Scientist: The site on this LytTR family transcriptional regulator DNA-binding domain-containing protein mixes acidic side chains, an arginine and small hydroxyl groups across strands, loops and a helical stretch. How does a nanobody grip such a polar surface when water competes for it?

The target sequence: MVSFPFVGGERSLDPESIIYVQTEGHRNVFFVIEGQEEMQFRIYQRLDEIERVLLPYGFIRCHRSCLVNMRYVTEVSNYLMTISTGEVFTIPRSRYQMVKKLFREYTK

The starting nanobody: QVQLVESGGGLVQAGGSLRLSCAASGFTSSIDIMAWYRQAPGKEREWVAAIIVSVNSAKYADSVKGRFTISRDNAKNTVYLQMNSLKPEDTAVYYCYVLSGSKYWGQGTQVTVSA

Here is the predicted structure of the unmutated complex.
């Protein structure tokens, strides 16, 4: 379990339930499958701080505004990261080789 | 031992229908996601549809919305893909995918849609 100070109150989440975190304006949005719902939680905390907490649980920073749980990633190719729920994330050229390496290490 | 067995592929004329099945067995962890992907010759594998099992939520790629339906038989751990109004561009090998602790891929079943 990991805890975050979400808008509306602090909440503990199972890291496996967190699909990805994406910047939206001044906030970051957690996309979560929890219990029997797809949910979104918003937070003012910086993505760098969120990344530090989630990195040990197999998350990857594929973009400066996006942190993805590698548990859900099915492909990394052609500068894209695809997840099993259908979302596709662009990977900047400067990050691509590092992201490919990290994903390969995760799937070992 | 985990097994994913796809069936239902074949040759069909444009405008026709096929129903793919994927029988999943041997899982010791709960199944979180069941999905279909496809890969046409010379192209990268692409996501087609998924069910998020815990919420029974179906999701579709834009290219198949309104034509394809993903469904699941809870009692048999079987996922289906009903494909209607098939087009030549739907021609591909279709792969079953399951997330359950680990990621599992089926062997694939060929779907060919002739003009």
């Amino acid at each position: 379990m990991v805890s975050f100070p979400f808008v509306g109150g602090e909440r503990s989440l199972d890291p496996e339930s967190i699909i990805y975190v994406q910047t939206e304006g001044h906030r970051n949005v957690f996309f979560v499958i929890e219990g029997q719902e797809e949910m979104q939680f918003r937070i003012y905390q910086r993505l760098d701080e969120i990344e530090r907490v989630l990195l040990p649980y197999g998350f990857i920073r594929c973009h400066r505004s996006c942190l993805v749980n590698m548990r859900y990633v099915t492909e990394v190719s052609n500068y894209l990261m695809t997840i099993s729920t259908g979302e596709v994330f662009t990977i900047p050229r400067s990050r691509y080789q590092m992201v490919k390496k990290l994903f390969r290490e995760y799937t070992k | 031992q985990v097994q994913l067995v796809e069936s239902g592929g074949g040759l069909v004329q444009a405008g026709g229908s096929l129903r793919l099945s994927c029988a999943a067995s041997g899982f010791t962890s709960s199944i979180d996601i069941m999905a279909w992907y496809r890969q046409a010759p010379g192209k990268e594998r692409e996501w087609v549809a998924a069910i998020i099992v815990s919420v029974n939520s179906a999701k579709y790629a834009d290219s198949v919305k309104g034509r394809f339906t993903i469904s699941r038989d809870n009692a048999k751990n079987t996922v289906y893909l009903q494909m209607n109004s098939l087009k030549p561009e739907d021609t591909a090998v279709y792969y079953c995918y399951v997330l359950s602790g680990s990621k599992y891929w089926g062997q694939g079943t060929q779907v060919t849609v002739s003009a």

Colleague: It needs to match charges, replace lost hydrogen bonds and cover what nonpolar surface there is. Every structure and binding effect here is computed, and none is measured. Numbering runs sequentially along each chain, with no antibody scheme, and swaps always belong to the binder.

Scientist: Take I33E/V55Y/K59H. In CDR1, I33 rests on target Y72 and S84. In CDR2, V55 lies against target Q36, E37 and E38, while K59 forms a salt bridge with target E38 and touches target T85. Is predicted binding unchanged?

Colleague: No, it falls sharply, and no reliable pose emerges. Burying a charge or weakening the salt bridge could be responsible, but the swaps can't be separated.

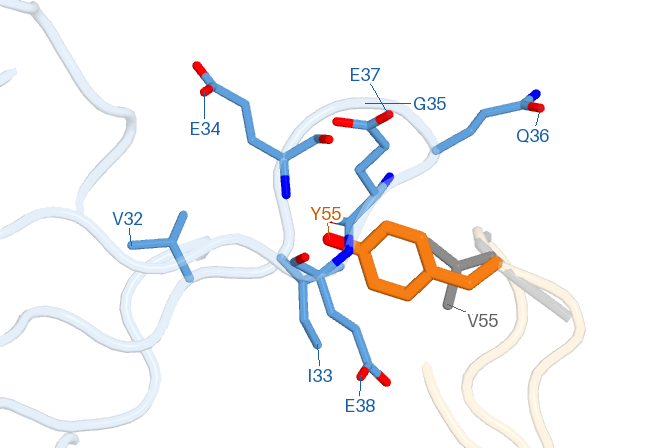
V55Y overlaid on the earlier pose near target Q36, E37 and E38, with the old side chain gray, the new one orange and target residues blue. Only one of the repeated predictions is pictured each time, with dashes for its possible hydrogen bonds; the text counts only contacts that most of the models share.

Scientist: S54 in CDR2 only grazes target I33, G35 and Q36. In which direction does S54L push binding?

Colleague: Steeply downward, in the prediction. The mutant has no dependable placement. Leucine may be too bulky here, or the loop may need serine's hydroxyl.

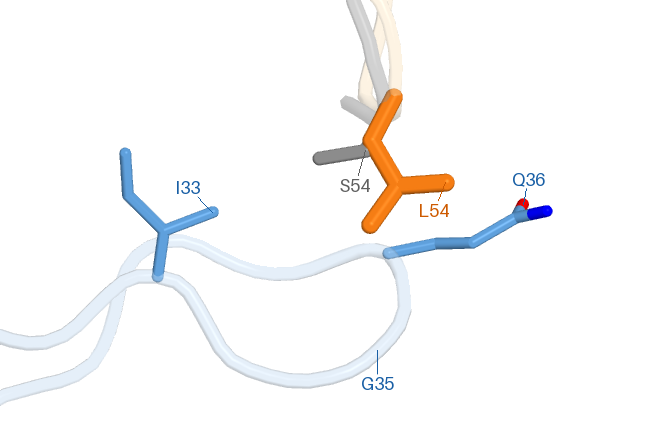
S54L overlaid on the earlier pose beside target I33, G35 and Q36.

Scientist: I33M alone changes the side chain against target Y72 and S84. Is it better, worse or the same as the running best?

Colleague: Predicted to be far worse, with its pose uncertain. Methionine is also hydrophobic, so isoleucine's compact, branched shape probably matters.

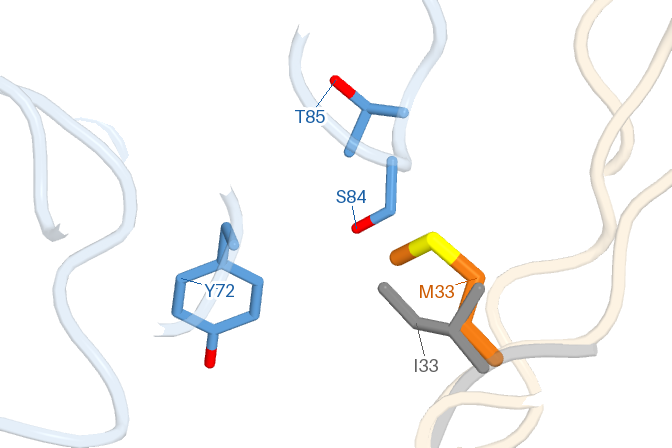
I33M with target Y72, S84 and T85.

Scientist: Y97, at the base of CDR3, lies against target T74 and S84. Does Y97Q improve binding?

Colleague: No, it is a large predicted regression, without a trustworthy pose. A flat ring can cover those small residues in a way that flexible glutamine presumably cannot.

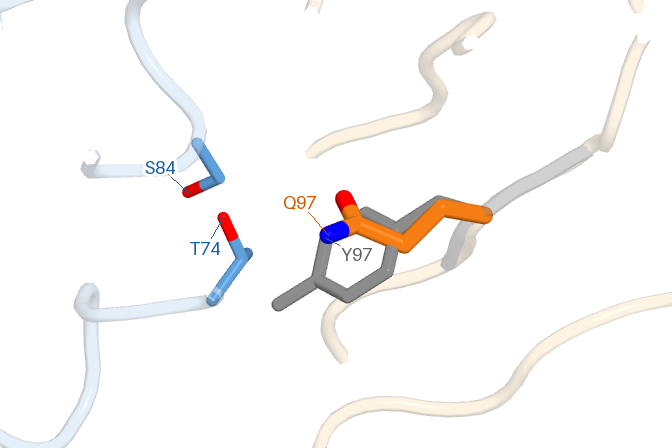
Y97Q overlaid on the earlier pose by target T74 and S84.

Scientist: I33T/Y97Q changes both of those neighbors of target S84, which also touch target Y72 and T74 respectively. Is it worse than the running best?

Colleague: Yes, far worse by prediction, and its position is unresolved. Y97Q does that alone, so we learn only that threonine doesn't rescue it.

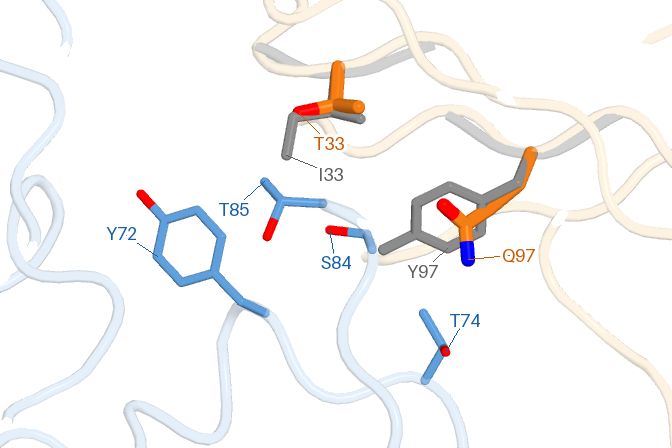
I33T/Y97Q overlaid on the earlier pose near target Y72, T74 and S84.

Scientist: Now I52K/S54D/K103W. I52 in CDR2 contacts target I33, E38 and T85, and S54 skims the nearby loop. K103 in CDR3 leans on target R71 and hydrogen bonds to the backbone of target M70 and V73. Does the mutant retain less affinity?

Colleague: Yes, much less is predicted, with no credible pose. Lysine may spoil the nonpolar packing, aspartate approaches an acidic stretch, and tryptophan may crowd the backbone. Any could contribute.

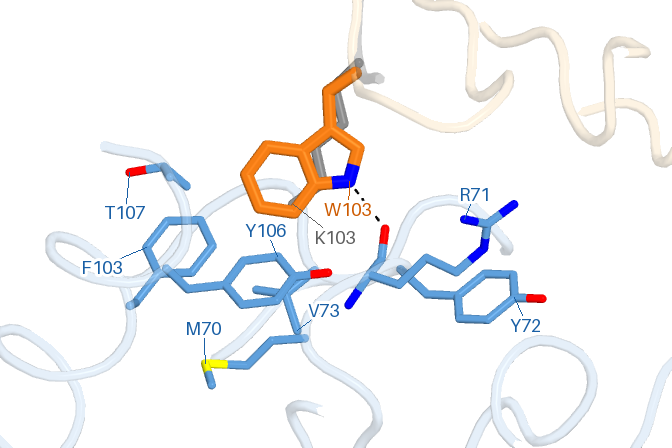
K103W with target M70, R71, Y72 and V73.

Scientist: In I33Y/A50L/K59N, I33 starts on target Y72 and S84, A50 in CDR2 brushes target S84, and K59 pairs with target E38. Does binding stay as it is?

Colleague: No, modelled binding drops heavily and the pose is undetermined. Two larger side chains may overfill the space around target S84, and asparagine cannot form the salt bridge.

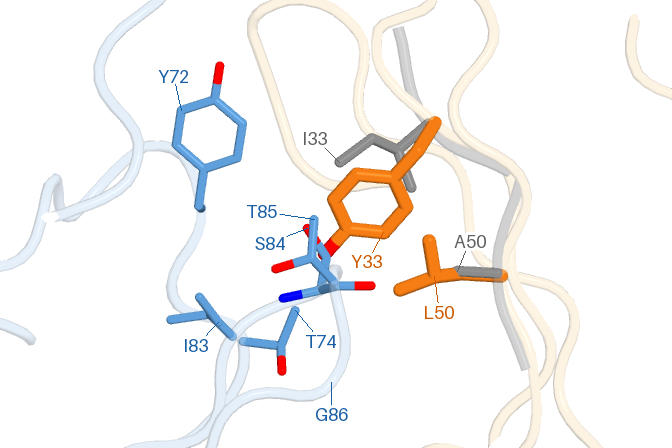
I33Y/A50L overlaid on the earlier pose around target Y72, S84 and T85.

Scientist: L99 in CDR3 sits against target R71 and Y72. Which way does L99I move binding?

Colleague: Far downward in the prediction, leaving no settled pose. The size is the same, so moving the branch toward the backbone likely disturbs the fit or the loop.

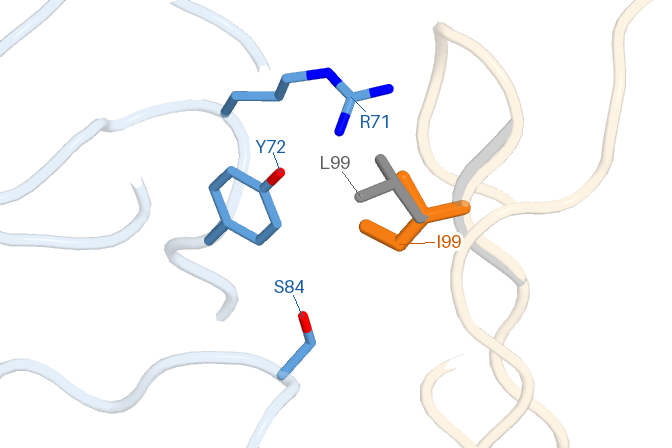
L99I overlaid on the earlier pose against target R71 and Y72.

Scientist: S54R replaces the serine that skims target I33, G35 and Q36. Better, worse or the same?

Colleague: Predicted to be worse, though less severely than S54L, and again with an uncertain pose. Both suggest that a large side chain is unwelcome here, even a positive one near acidic residues.

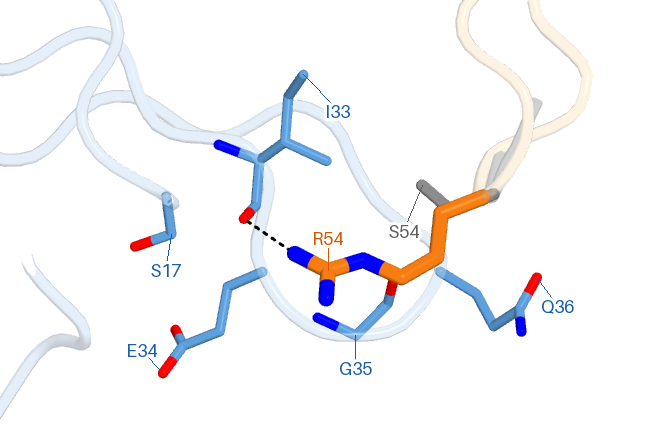
S54R with target I33, E34, G35 and Q36.

Scientist: Consider S30P/K103Q. S30 in CDR1 has no steady contact, while K103 touches target R71 and bonds to the backbone of target M70 and V73. Is this an improvement?

Colleague: Yes, a large predicted improvement, and it becomes the running best. Q103 hydrogen bonds to the backbone of target R71 and V73, P30 makes no lasting contact, and framework E44 stops packing against target N78. A neutral amide may suit that backbone without repelling the arginine, and proline may stiffen CDR1. Neither swap can be credited alone.

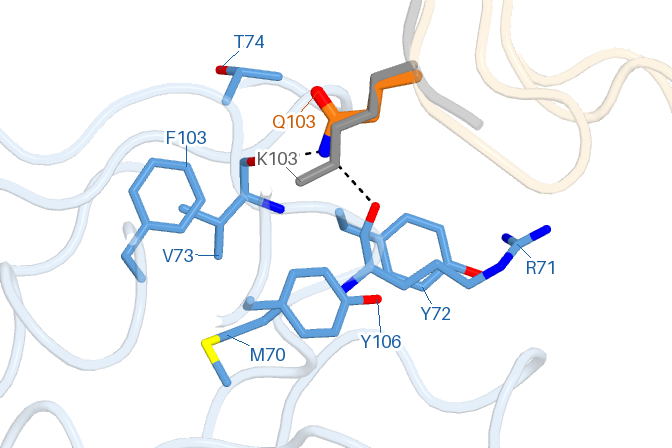
K103Q with target M70, R71, Y72 and V73.

Scientist: On that background comes V55A/K59N/Y97T. V55 now touches target Q36 and E37, K59 pairs with target E38, and Y97 covers target T74 and S84. Is it worse than the running best?

Colleague: Yes, predicted to be much worse, with no convincing placement. All three side chains shrink, plausibly costing both packing and the salt bridge.

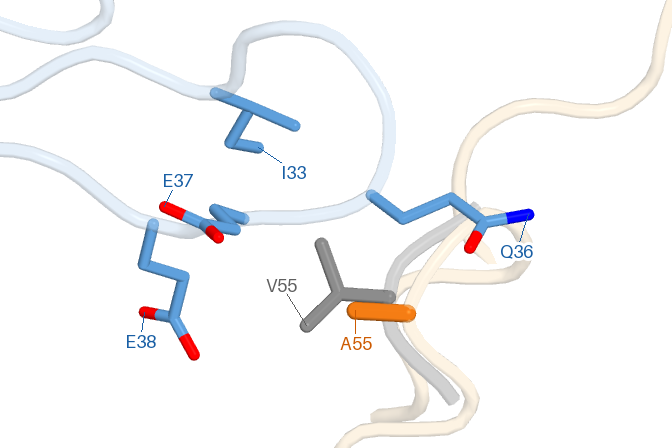
V55A overlaid on the earlier pose near target Q36, E37 and E38.

Scientist: Next is I33V/S57E/G101H. I33 meets target Y72 and S84, S57 in CDR2 hydrogen bonds to target E38, and G101 in CDR3 grazes target R71. Does it keep less affinity?

Colleague: Yes, far less is expected, and the pose is unreliable. Glutamate facing target E38 is a natural suspect, since repulsion would replace a hydrogen bond, but it isn't isolated.

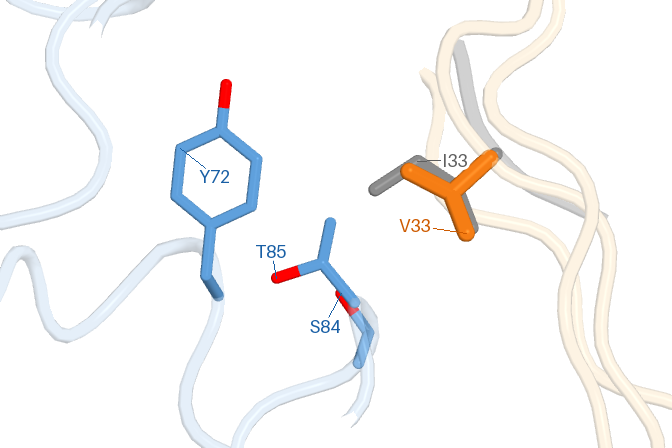
I33V with target Y72, S84 and T85.

Scientist: I33G/L99M/G101D alters I33 on target Y72 and S84, L99 on target R71 and Y72, and G101 at the edge of target R71. Does it leave binding unchanged?

Colleague: No, computed binding falls a long way, with no clear pose. Disturbing both side chains on target Y72 may outweigh any attraction between aspartate and target R71.

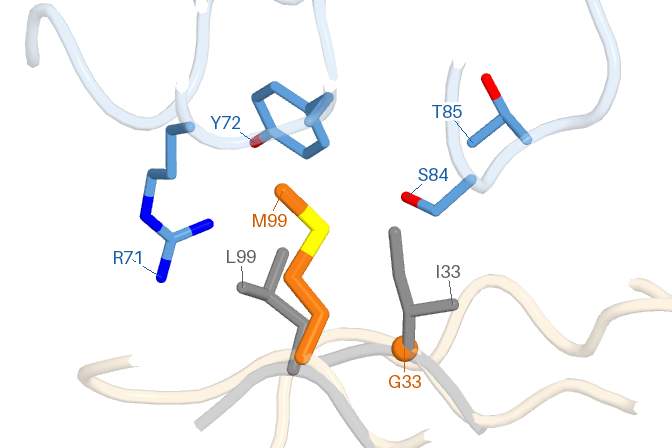
I33G/L99M overlaid on the earlier pose near target R71, Y72 and S84.

Scientist: D32 in CDR1 forms a salt bridge with target R71. In which direction does D32Y push binding?

Colleague: Downward, a clear predicted loss though not a drastic one. Y32 only brushes target E16 and R71, and binder S100 gains a backbone hydrogen bond to target R71. That bond apparently doesn't repay the lost charge pair.

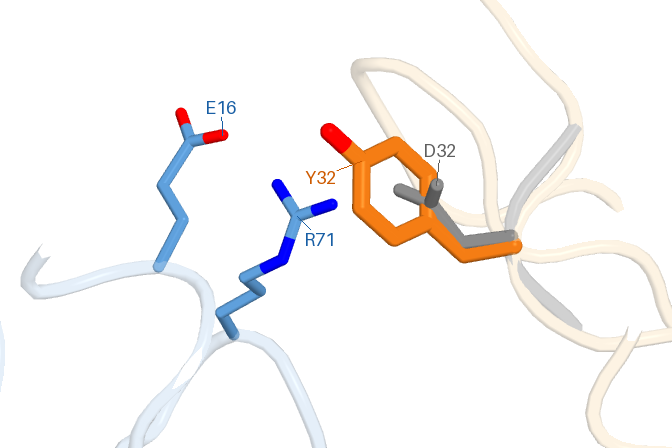
D32Y with target E16 and R71.

Scientist: L99F puts a ring where leucine meets target R71 and Y72. Is that better, worse or the same?

Colleague: Far worse in the prediction, with the binder's position in doubt. Together with L99I, it suggests a space that fits leucine's particular shape.

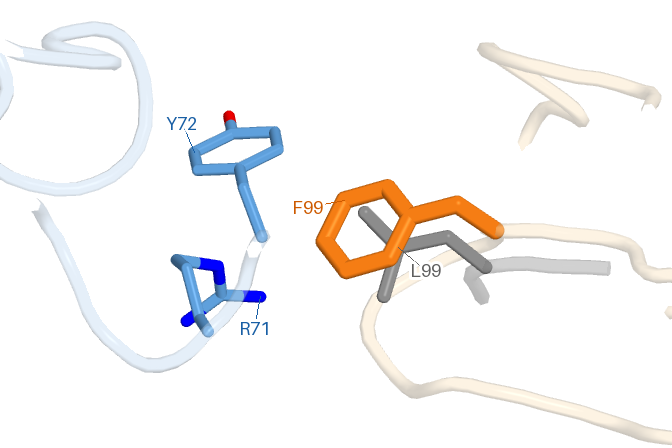
L99F with target R71 and Y72.

Scientist: In I52M/V55E, the old isoleucine touches target I33, E38 and T85, and the valine touches target Q36 and E37. Does binding improve?

Colleague: No, it is a major predicted regression, lacking a dependable pose. Glutamate may be repelled by target E37 and E38, and methionine may pack less snugly.

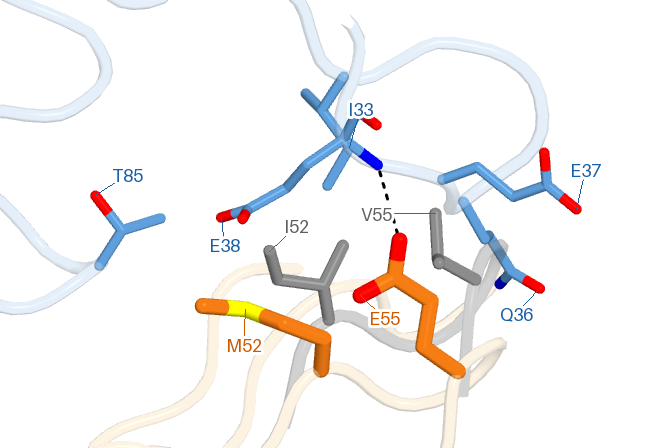
I52M/V55E overlaid on the earlier pose near target I33, Q36, E37 and E38.

Scientist: V55T changes that same valine against target Q36 and E37. Is it worse than the running best?

Colleague: No, it is predicted to be better and takes over as the running best. T55 lies against the same two residues, so the contacts don't explain the gain. Threonine keeps valine's shape, and its hydroxyl may better suit these polar surroundings.

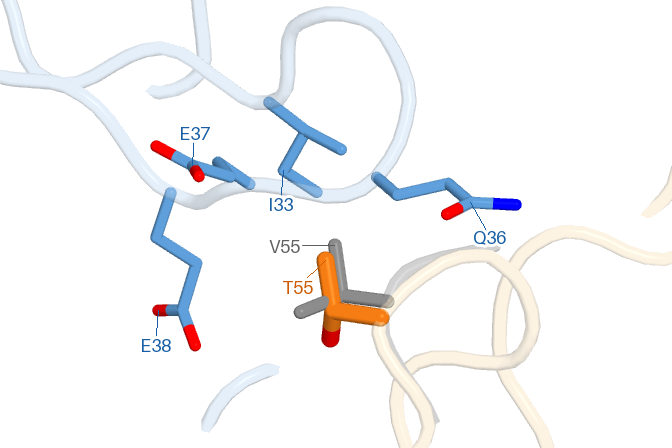
V55T with target Q36, E37 and E38.

Scientist: A58 in CDR2 has no steady contact with the target. Does A58K retain less affinity?

Colleague: No, predicted affinity is about the same. K58 makes no lasting contact either, which probably explains it. The swap is not kept.

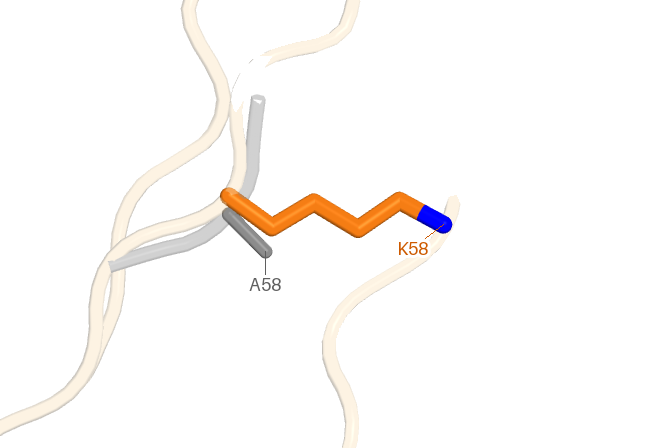
A58K, with no target residue close enough to be drawn.

Scientist: Then take A58K/G101R/S102R. Neither A58 nor S102 in CDR3 steadily touches the target, and G101 grazes target R71. Is binding unchanged?

Colleague: No, predicted binding goes up, and all three swaps are carried forward. None of the new side chains makes a steady contact, but framework W47 now packs against target S84, and the backbone of binder S100 hydrogen bonds to target R71. Since A58K alone changes little, the arginines likely contribute, perhaps by reshaping CDR3, though the contacts leave the cause open.

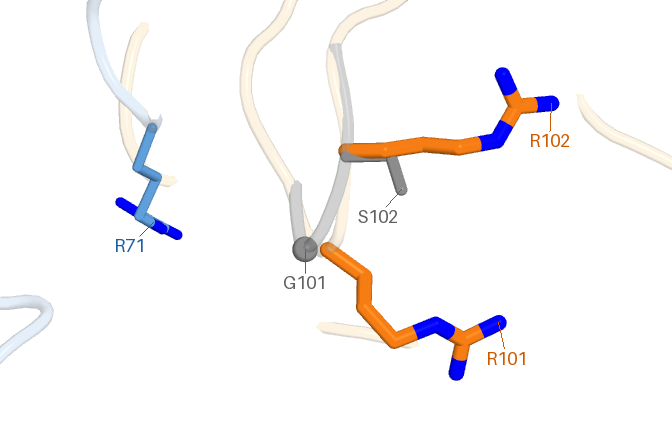
G101R/S102R with target R71.

Scientist: Which design comes out best overall?

Colleague: The one carrying S30P/V55T/A58K/G101R/S102R/K103Q. Its modelled interface is confident, and it is predicted to bind far better than the start.

Its sequence: QVQLVESGGGLVQAGGSLRLSCAASGFTSPIDIMAWYRQAPGKEREWVAAIIVSTNSKKYADSVKGRFTISRDNAKNTVYLQMNSLKPEDTAVYYCYVLSRRQYWGQGTQVTVSA

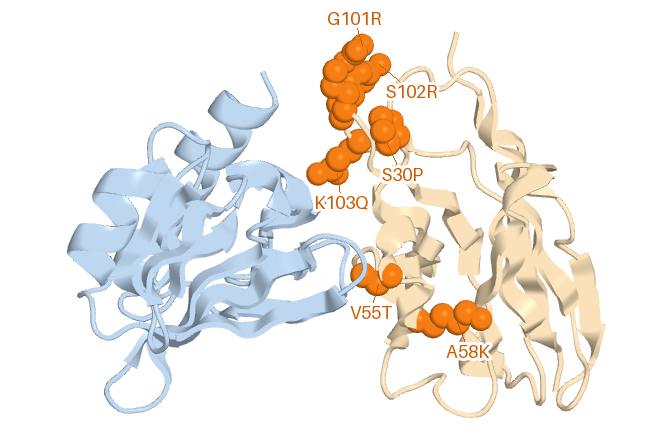
The whole final complex, with the target pale blue, the binder pale orange and side chains that differ from the start as orange spheres.

Scientist: So what does this target want from a binder?

Colleague: The predictions favor closely fitted nonpolar side chains flanked by matched polar ones. Binder I33 and L99 cover target Y72, while binder Y97 covers target T74 and S84. Binder D32 supplies a negative charge for target R71, and glutamine at binder 103, adopted together with P30, bonds to the neighboring backbone.

In CDR2, they favor a small S54, which ends up hydrogen bonding to the backbone of target G35, and threonine at 55. Binder I52 packs against target I33, and binder S57 and K59 engage target E38, although those three are only ever changed alongside other swaps.

The framework takes part too. Binder Y37 and W105 meet target T74, binder R45 pairs with target E75, and binder W47 lies across target S84, T85 and G86. These positions are never varied, so their importance is inferred from contacts.

The predictions argue against reshaping binder I33 or L99, even conservatively, removing the ring at 97, enlarging S54 or giving up the D32 salt bridge. More tentatively, they discourage acidic side chains facing target E37 and E38.